A protein surface crowded with charged and polar side chains is hard to bind, because water already satisfies those groups and a partner must replace the hydrogen bonds it displaces. Such was the site here, a patch of helices and loops on a periplasmic heavy metal sensor from Cytophagales. The binder was a nanobody of 115 residues.

Target sequence: MTLRFWLFALLLITTLATSCARRNRAKKDTASSTPVEAPRTAEEVRRENARDLASVMTDELQLREDQTLRIRQVLASTVEQVNAAQTKFGTDKTGLTTALRRINASSEAQLKQIMTPEQYKQYQVRKPQIQQKLREQKAGN

Starting nanobody: QLQLVESGGGLVQAGGSMRLSCAASRNIKFRVMGWHRQAPGKQRELVAKIAGGETNYADSVKGRFTISRDNTKNTVYLQMNSLKVEDTAVYYCAAGLSKSYFDYWGQGTQVTVSS

Here is the predicted structure of the unmutated complex.
Amino acid sequence: MTLRFWLFALLLITTLATSCARRNRAKKDTASSTPVEAPRTAEEVRRENARDLASVMTDELQLREDQTLRIRQVLASTVEQVNAAQTKFGTDKTGLTTALRRINASSEAQLKQIMTPEQYKQYQVRKPQIQQKLREQKAGN
Amino acid sequence: QLQLVESGGGLVQAGGSMRLSCAASRNIKFRVMGWHRQAPGKQRELVAKIAGGETNYADSVKGRFTISRDNTKNTVYLQMNSLKVEDTAVYYCAAGLSKSYFDYWGQGTQVTVSS
């Protein structure tokens, strides 16, 4: 499956965002009006990534507002299940991998039910562009 | 999470001008940025949004308000000219990765237009 773990890859891009708060303190004197984010936990970063993913999907797939709201709920639930699996399995990599595959399969099935067939087809085709758009947002800071 | 901080609000006479600023804690280059407002007793409404080079305005502010952005400063502006008492509201900066949806909101800045 060309798309196995791609939701996990987006959710696991947490390490890029968590390091910014400390380094940005050294730059406050050059951007005195720029707000500084509080440090974020890995769980909070995953929640932000899920919100951002739903927003990118909305434009890329031309989702209706009702579809976007449902997809936001699916992705928020997916993140909480990932957070719980991380806690439950910790260093048990086999158990964690198995849980993440099940969570991903369930989430993908729910996304398919919310989307029209045409939107779902475009979702499969446009996953690289969706992922690239999300990465550009994270890397820009 | 992304932080948005508005500034520049205050008291102004009708017919006057005011410039709001919104500083972002992260890069806004690829984000849709917008200004919303909420007057007392009314629902919050979109005032203006900017996505890339495209801008959109509420009919009630067209020709009077201008949204702009400076990506090097991670800042969005709302220039408000020919202000009316009806423009009195709390103005909120918002950001998202969708043309239709805003995921992050500032705390708002009060604009009061006196006659």

No experiment stood behind these structures or binding outcomes; all were predictions. Numbering ran sequentially along each chain and followed no antibody scheme.

In the starting model, the nanobody's framework lay against target Pro35 and Glu37. Its CDR1 loop reached target Glu37, Glu48, Asp52 and the C-terminal end, while CDR3 covered the helical surface from Asp52 to Arg72. Each mutant carried one swap in the parent sequence, meaning the best nanobody so far.

Ser98→Met replaced a small CDR3 residue that rested on target Ser55 and hydrogen-bonded to Asp59. In summary, the prediction was a large setback. The mutant could not be placed reliably on the target, perhaps because methionine was too long for this spot.

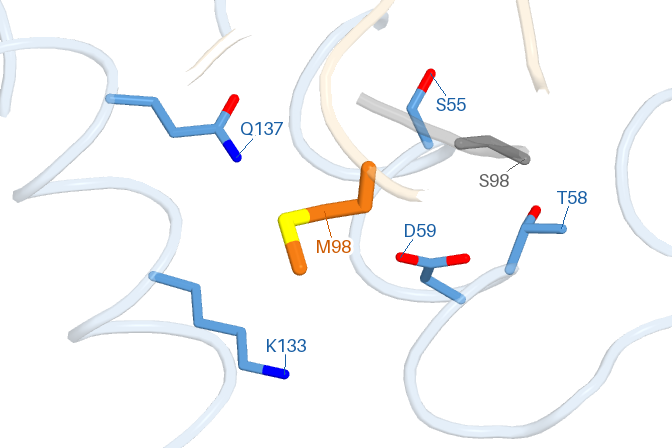
Ser98→Met, with the old side chain gray, the new one orange, and target residues including Ser55, Thr58 and Asp59 blue. Throughout, dashed lines are the polar contacts of just the one model drawn; the description keeps to bonds found in a majority of the models.

Lys99→Arg altered the next residue, which lay against target Asp59 and hydrogen-bonded to it through its backbone. On this prediction, the swap made binding weaker. Arginine only grazed Asp59, suggesting that positive charge alone could not preserve the fit.

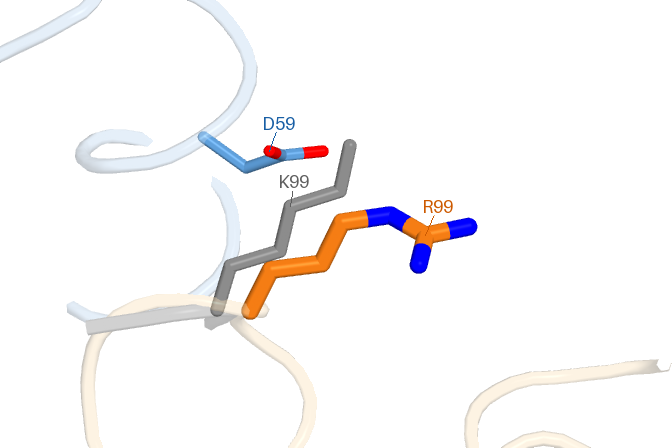
Lys99→Arg beside target Asp59.

Ser100→Arg lengthened a CDR3 residue that had only faint contact with target Asp59. The change was about neutral for predicted binding. Arginine hydrogen-bonded to the backbone of target Thr58 and Leu63, but the cost of immobilizing a flexible side chain may have cancelled the gain. The parent sequence kept serine.

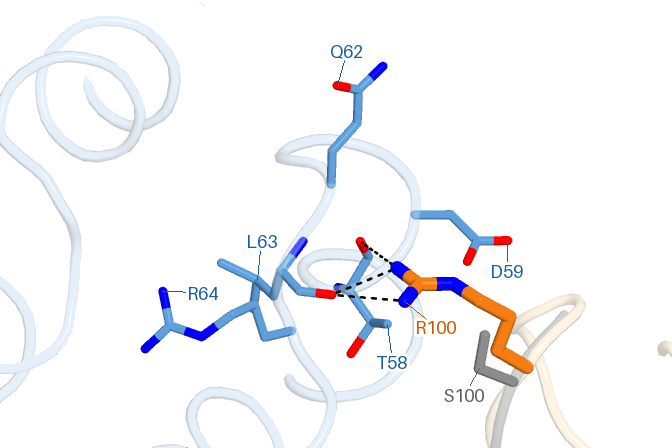
Ser100→Arg with target Thr58, Asp59 and Leu63.

Asp103→His removed a CDR3 carboxylate that formed a salt bridge with target Arg72 and a hydrogen bond with Ser55, although it sat near the like-charged Asp52. For this mutant, computed affinity declined steeply. No dependable complex emerged, so the favorable pairings probably mattered more than the repulsion.

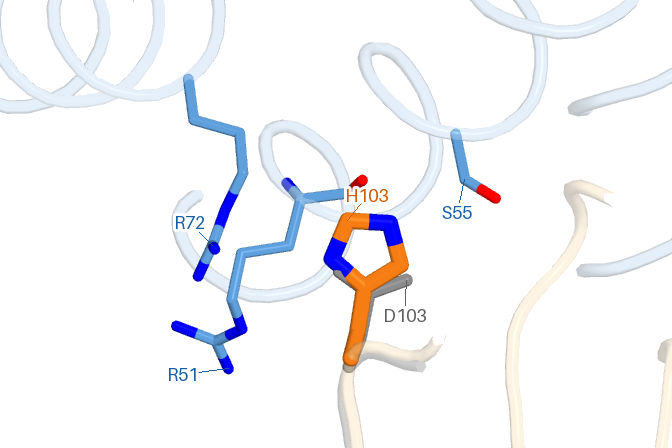
Asp103→His with target Arg51, Ser55 and Arg72.

Next came Ser98→Asp, at the serine touching target Ser55 and Asp59. It badly hurt modelled binding, and the nanobody's placement became uncertain. A carboxylate beside Asp59 would be expected to repel it, and aspartate, like methionine, needs more room than serine.

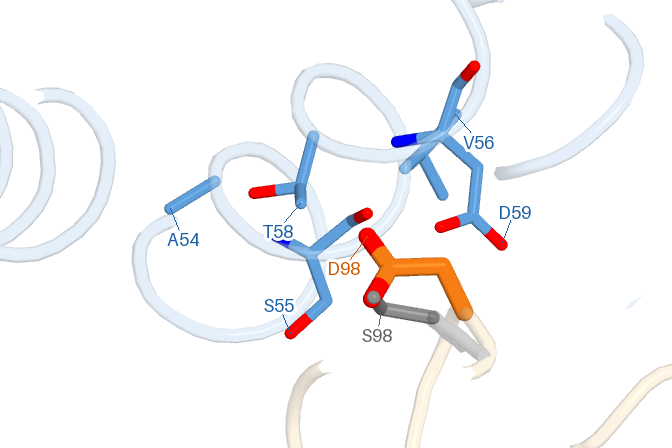
Ser98→Asp overlaid on the parent's pose, near target Ser55, Thr58 and Asp59.

Asp103→Gly deleted the side chain that engaged target Ser55 and Arg72. By the computation, it likely disfavored complex formation, and strongly. Again no trustworthy arrangement appeared. Since glycine adds no bulk, the missing carboxylate was the simplest explanation for both results at this position.

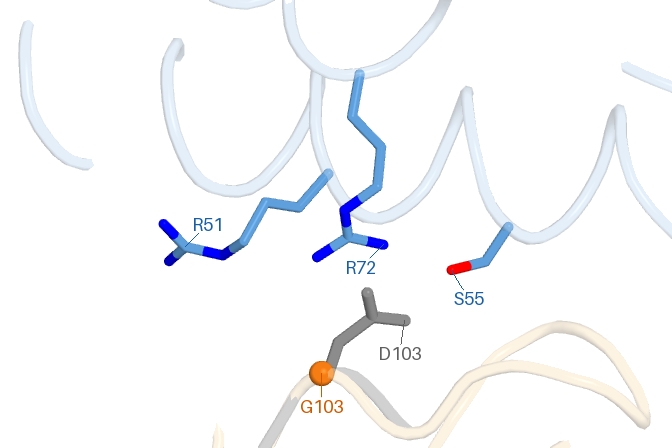
Asp103→Gly overlaid on the parent's pose, with target Arg51, Ser55 and Arg72.

Arg26→His changed a CDR1 residue that formed salt bridges with target Glu37 and Glu48, despite the nearby positive charges of Arg40 and Lys138. The predicted verdict was a major setback, with no well-defined binding mode. Histidine, shorter and mostly uncharged, presumably could not span the glutamates.

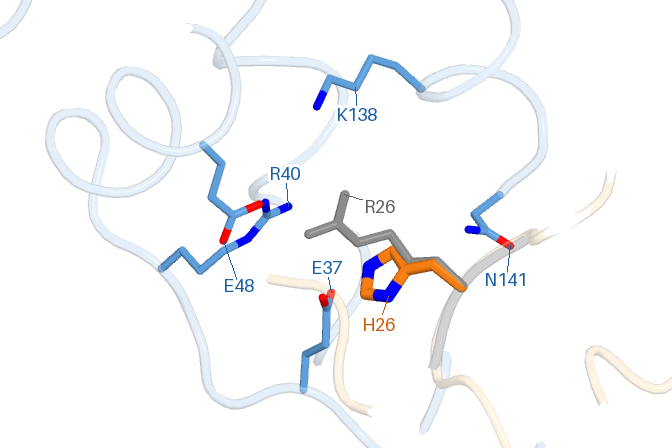
Arg26→His superimposed on the parent's pose, among target Glu37, Arg40, Glu48 and Lys138.

Tyr104→His exchanged the CDR3 ring that hydrogen-bonded to target Asp52. According to the prediction, binding became much weaker. The model settled on no convincing complex; possibly the smaller ring fell short of the aspartate.

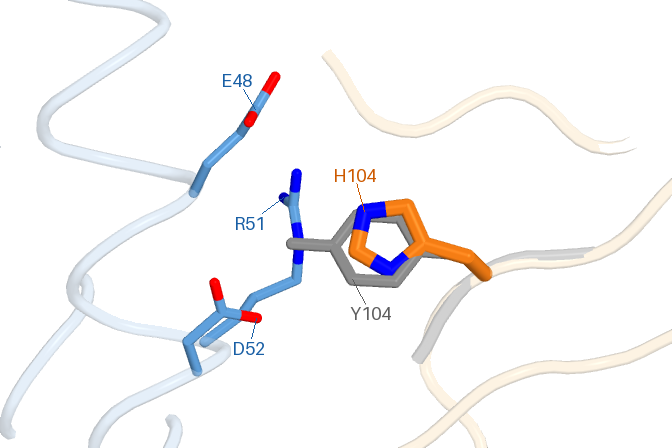
Tyr104→His superimposed on the parent's pose, with target Glu48, Arg51 and Asp52.

Arg31→Lys kept the charge of a CDR1 residue that paired with target Asp52 and leaned on Gln137. The change helped predicted binding, and this mutant became the parent sequence. Lysine formed its salt bridge with target Asp59 instead, and other contacts shifted too. The backbone of binder Lys29 gained hydrogen bonds to target Gln137, and binder Gln1 traded a bond to target Arg51 for one to Glu44. Binder Ser98 lost its bond to target Asp59, and binder Tyr101 left target Thr68. The benefit may have come from the new charge pairing, the better seating of CDR1, or both.

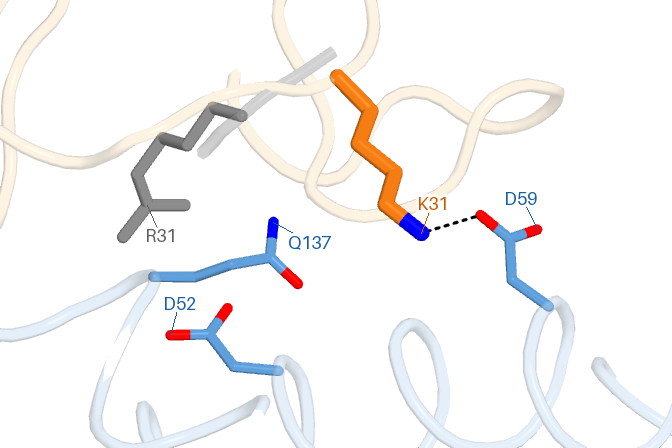
Arg31→Lys with target Asp52, Asp59 and Gln137.

Lys29→His changed the CDR1 residue that now lay against target Gln137 and held it through backbone hydrogen bonds. For this mutant, predicted affinity improved, and His29 joined Lys31 in the parent sequence. Histidine kept those contacts and also rested on target Gly140 and Asn141. Its compact ring probably gave the target's C-terminal end a broader surface to settle against.

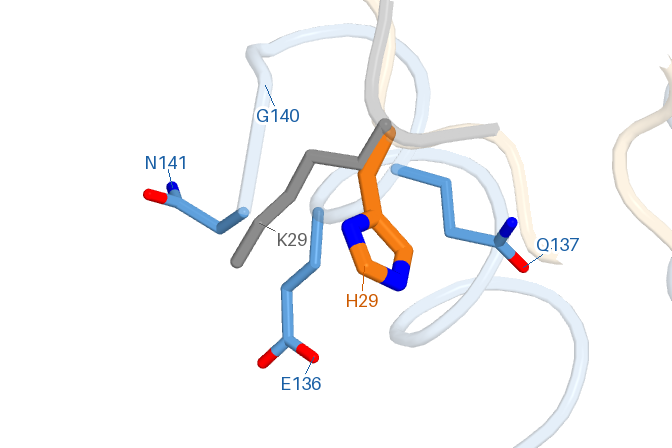
Lys29→His with target Gln137, Gly140 and Asn141.

Then came Arg26→Ser, at the arginine bridging target Glu37 and Glu48. It severely hurt computed binding and left the complex poorly defined. Like histidine, serine lacks arginine's reach and full positive charge, which plausibly explained both losses.

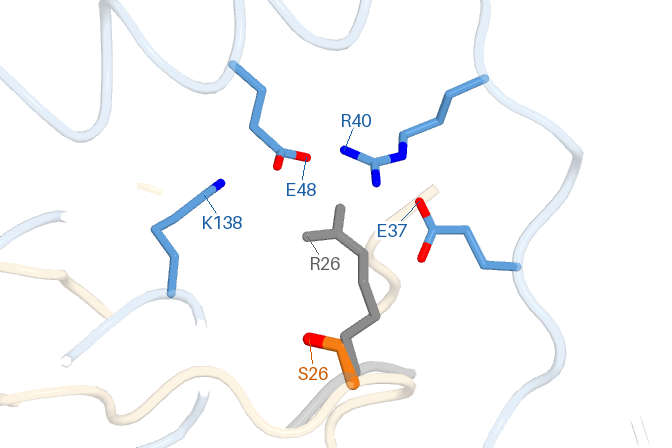
Arg26→Ser placed on the parent's pose, among target Glu37, Arg40, Glu48 and Lys138.

Leu97→Phe enlarged a CDR3 residue that nestled against target Asp52 and Gln137, with a backbone hydrogen bond to the latter. In the model, the swap strongly disfavored complex formation. Phenylalanine touched both residues but lost that bond. Binder His29 lost a bond to target Gln137 and its contact with Gly140, and binder Ser25 lost its bond to target Glu37. Binder Ser98 regained its bond to target Asp59, while binder Lys31 came near the like-charged target Lys133. The ring seemed to have disturbed the seating of CDR1.

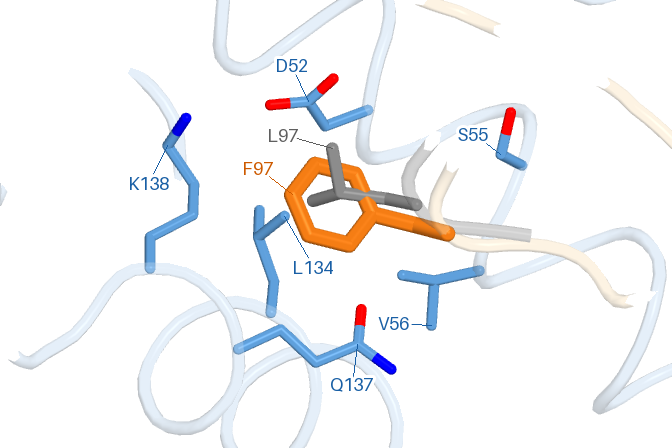
Leu97→Phe with target Asp52, Val56 and Gln137.

Leu97→His put a polar ring in place of the same leucine, against target Asp52 and Gln137. In sum, this was a large predicted setback. Histidine hydrogen-bonded to both residues, and some contacts appeared elsewhere, but binder Asn27 and His29 lost contacts with target Gly140, and His29 lost a bond to target Gln137. Both rings therefore appeared to loosen CDR1, which new hydrogen bonds did not make up for.

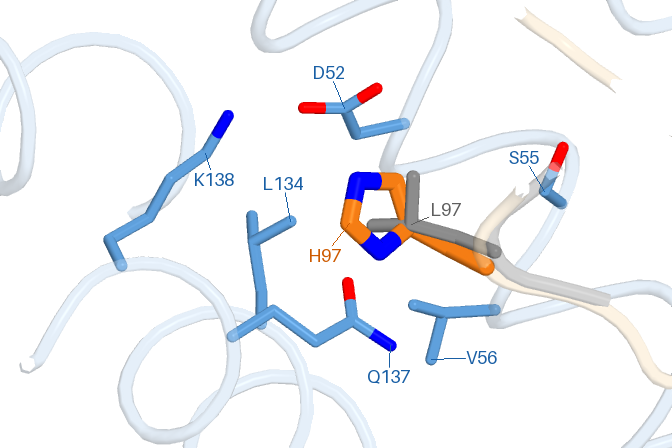
Leu97→His with target Asp52, Val56 and Gln137.

Lys99→Tyr substituted an aromatic ring for the lysine lying against target Asp59. On this prediction, binding was far weaker, and no reliable placement was found. A rigid, neutral side chain probably suited this acidic spot poorly.

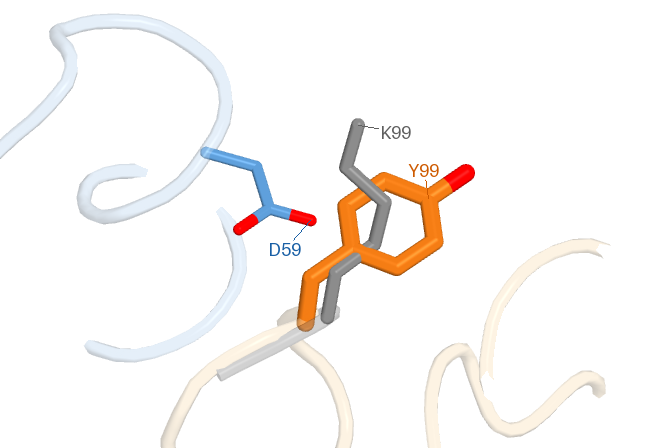
Lys99→Tyr overlaid on the parent's pose, beside target Asp59.

Ile28→Ser shrank a CDR1 residue that only brushed target Gln137, Lys138 and Gly140. The change greatly hurt predicted binding. Serine still grazed Gln137, but binder His29 and Leu97 each lost a backbone hydrogen bond to it. Binder Ser25 also lost its bond to target Glu37, while binder Ser98 regained its bond to target Asp59. Isoleucine's own contacts did not explain so large an effect; it may have braced the loop from within.

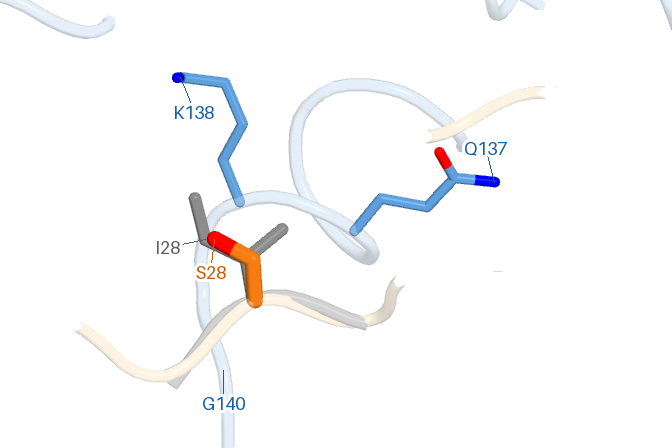
Ile28→Ser with target Gln137, Lys138 and Gly140.

Lys99→Arg was tried again, now alongside His29 and Lys31, with binder Lys99 still bonded through its backbone to target Asp59. For this mutant, expected affinity declined sharply, and the model gave no credible complex. Arginine thus fared poorly in both backgrounds, suggesting that lysine's slimmer tip mattered.

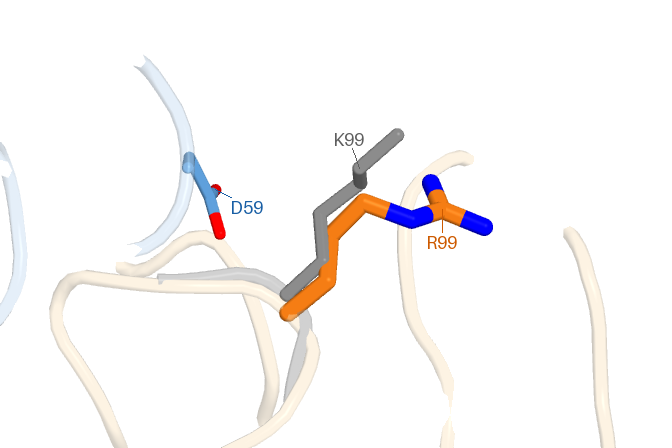
Lys99→Arg overlaid on the parent's pose, beside target Asp59.

The best design carried Arg31→Lys and Lys29→His. It was predicted to bind far better than the starting nanobody, although confidence in its modelled interface was only moderate.

Final nanobody: QLQLVESGGGLVQAGGSMRLSCAASRNIHFKVMGWHRQAPGKQRELVAKIAGGETNYADSVKGRFTISRDNTKNTVYLQMNSLKVEDTAVYYCAAGLSKSYFDYWGQGTQVTVSS

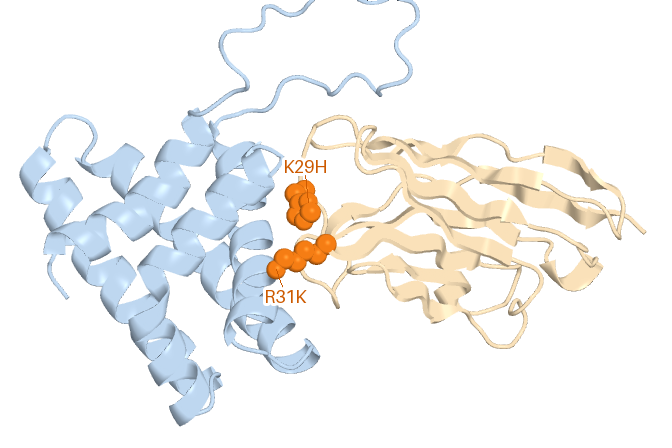
The final complex, with the target pale blue, the binder pale orange, and the changed side chains, His29 and Lys31, as orange spheres.

The predictions favored a binder with precisely placed charges: arginine at 26 for target Glu37 and Glu48, lysines at 31 and 99 for target Asp59, and aspartate at 103 for target Arg72 and Ser55. They also favored tyrosine at 104 against target Asp52 and a small serine at 98, whose hydrogen bond to target Asp59 appeared dispensable. Around target Gln137, they preferred histidine at 29 and leucine at 97, both bonding through their backbones, with isoleucine at 28 as a likely support. Position 100 tolerated arginine without benefit. The swaps to avoid were those that removed the charge at 26 or 103, put rings at 97, enlarged 98, replaced lysine at 99, or shrank 28 or 104.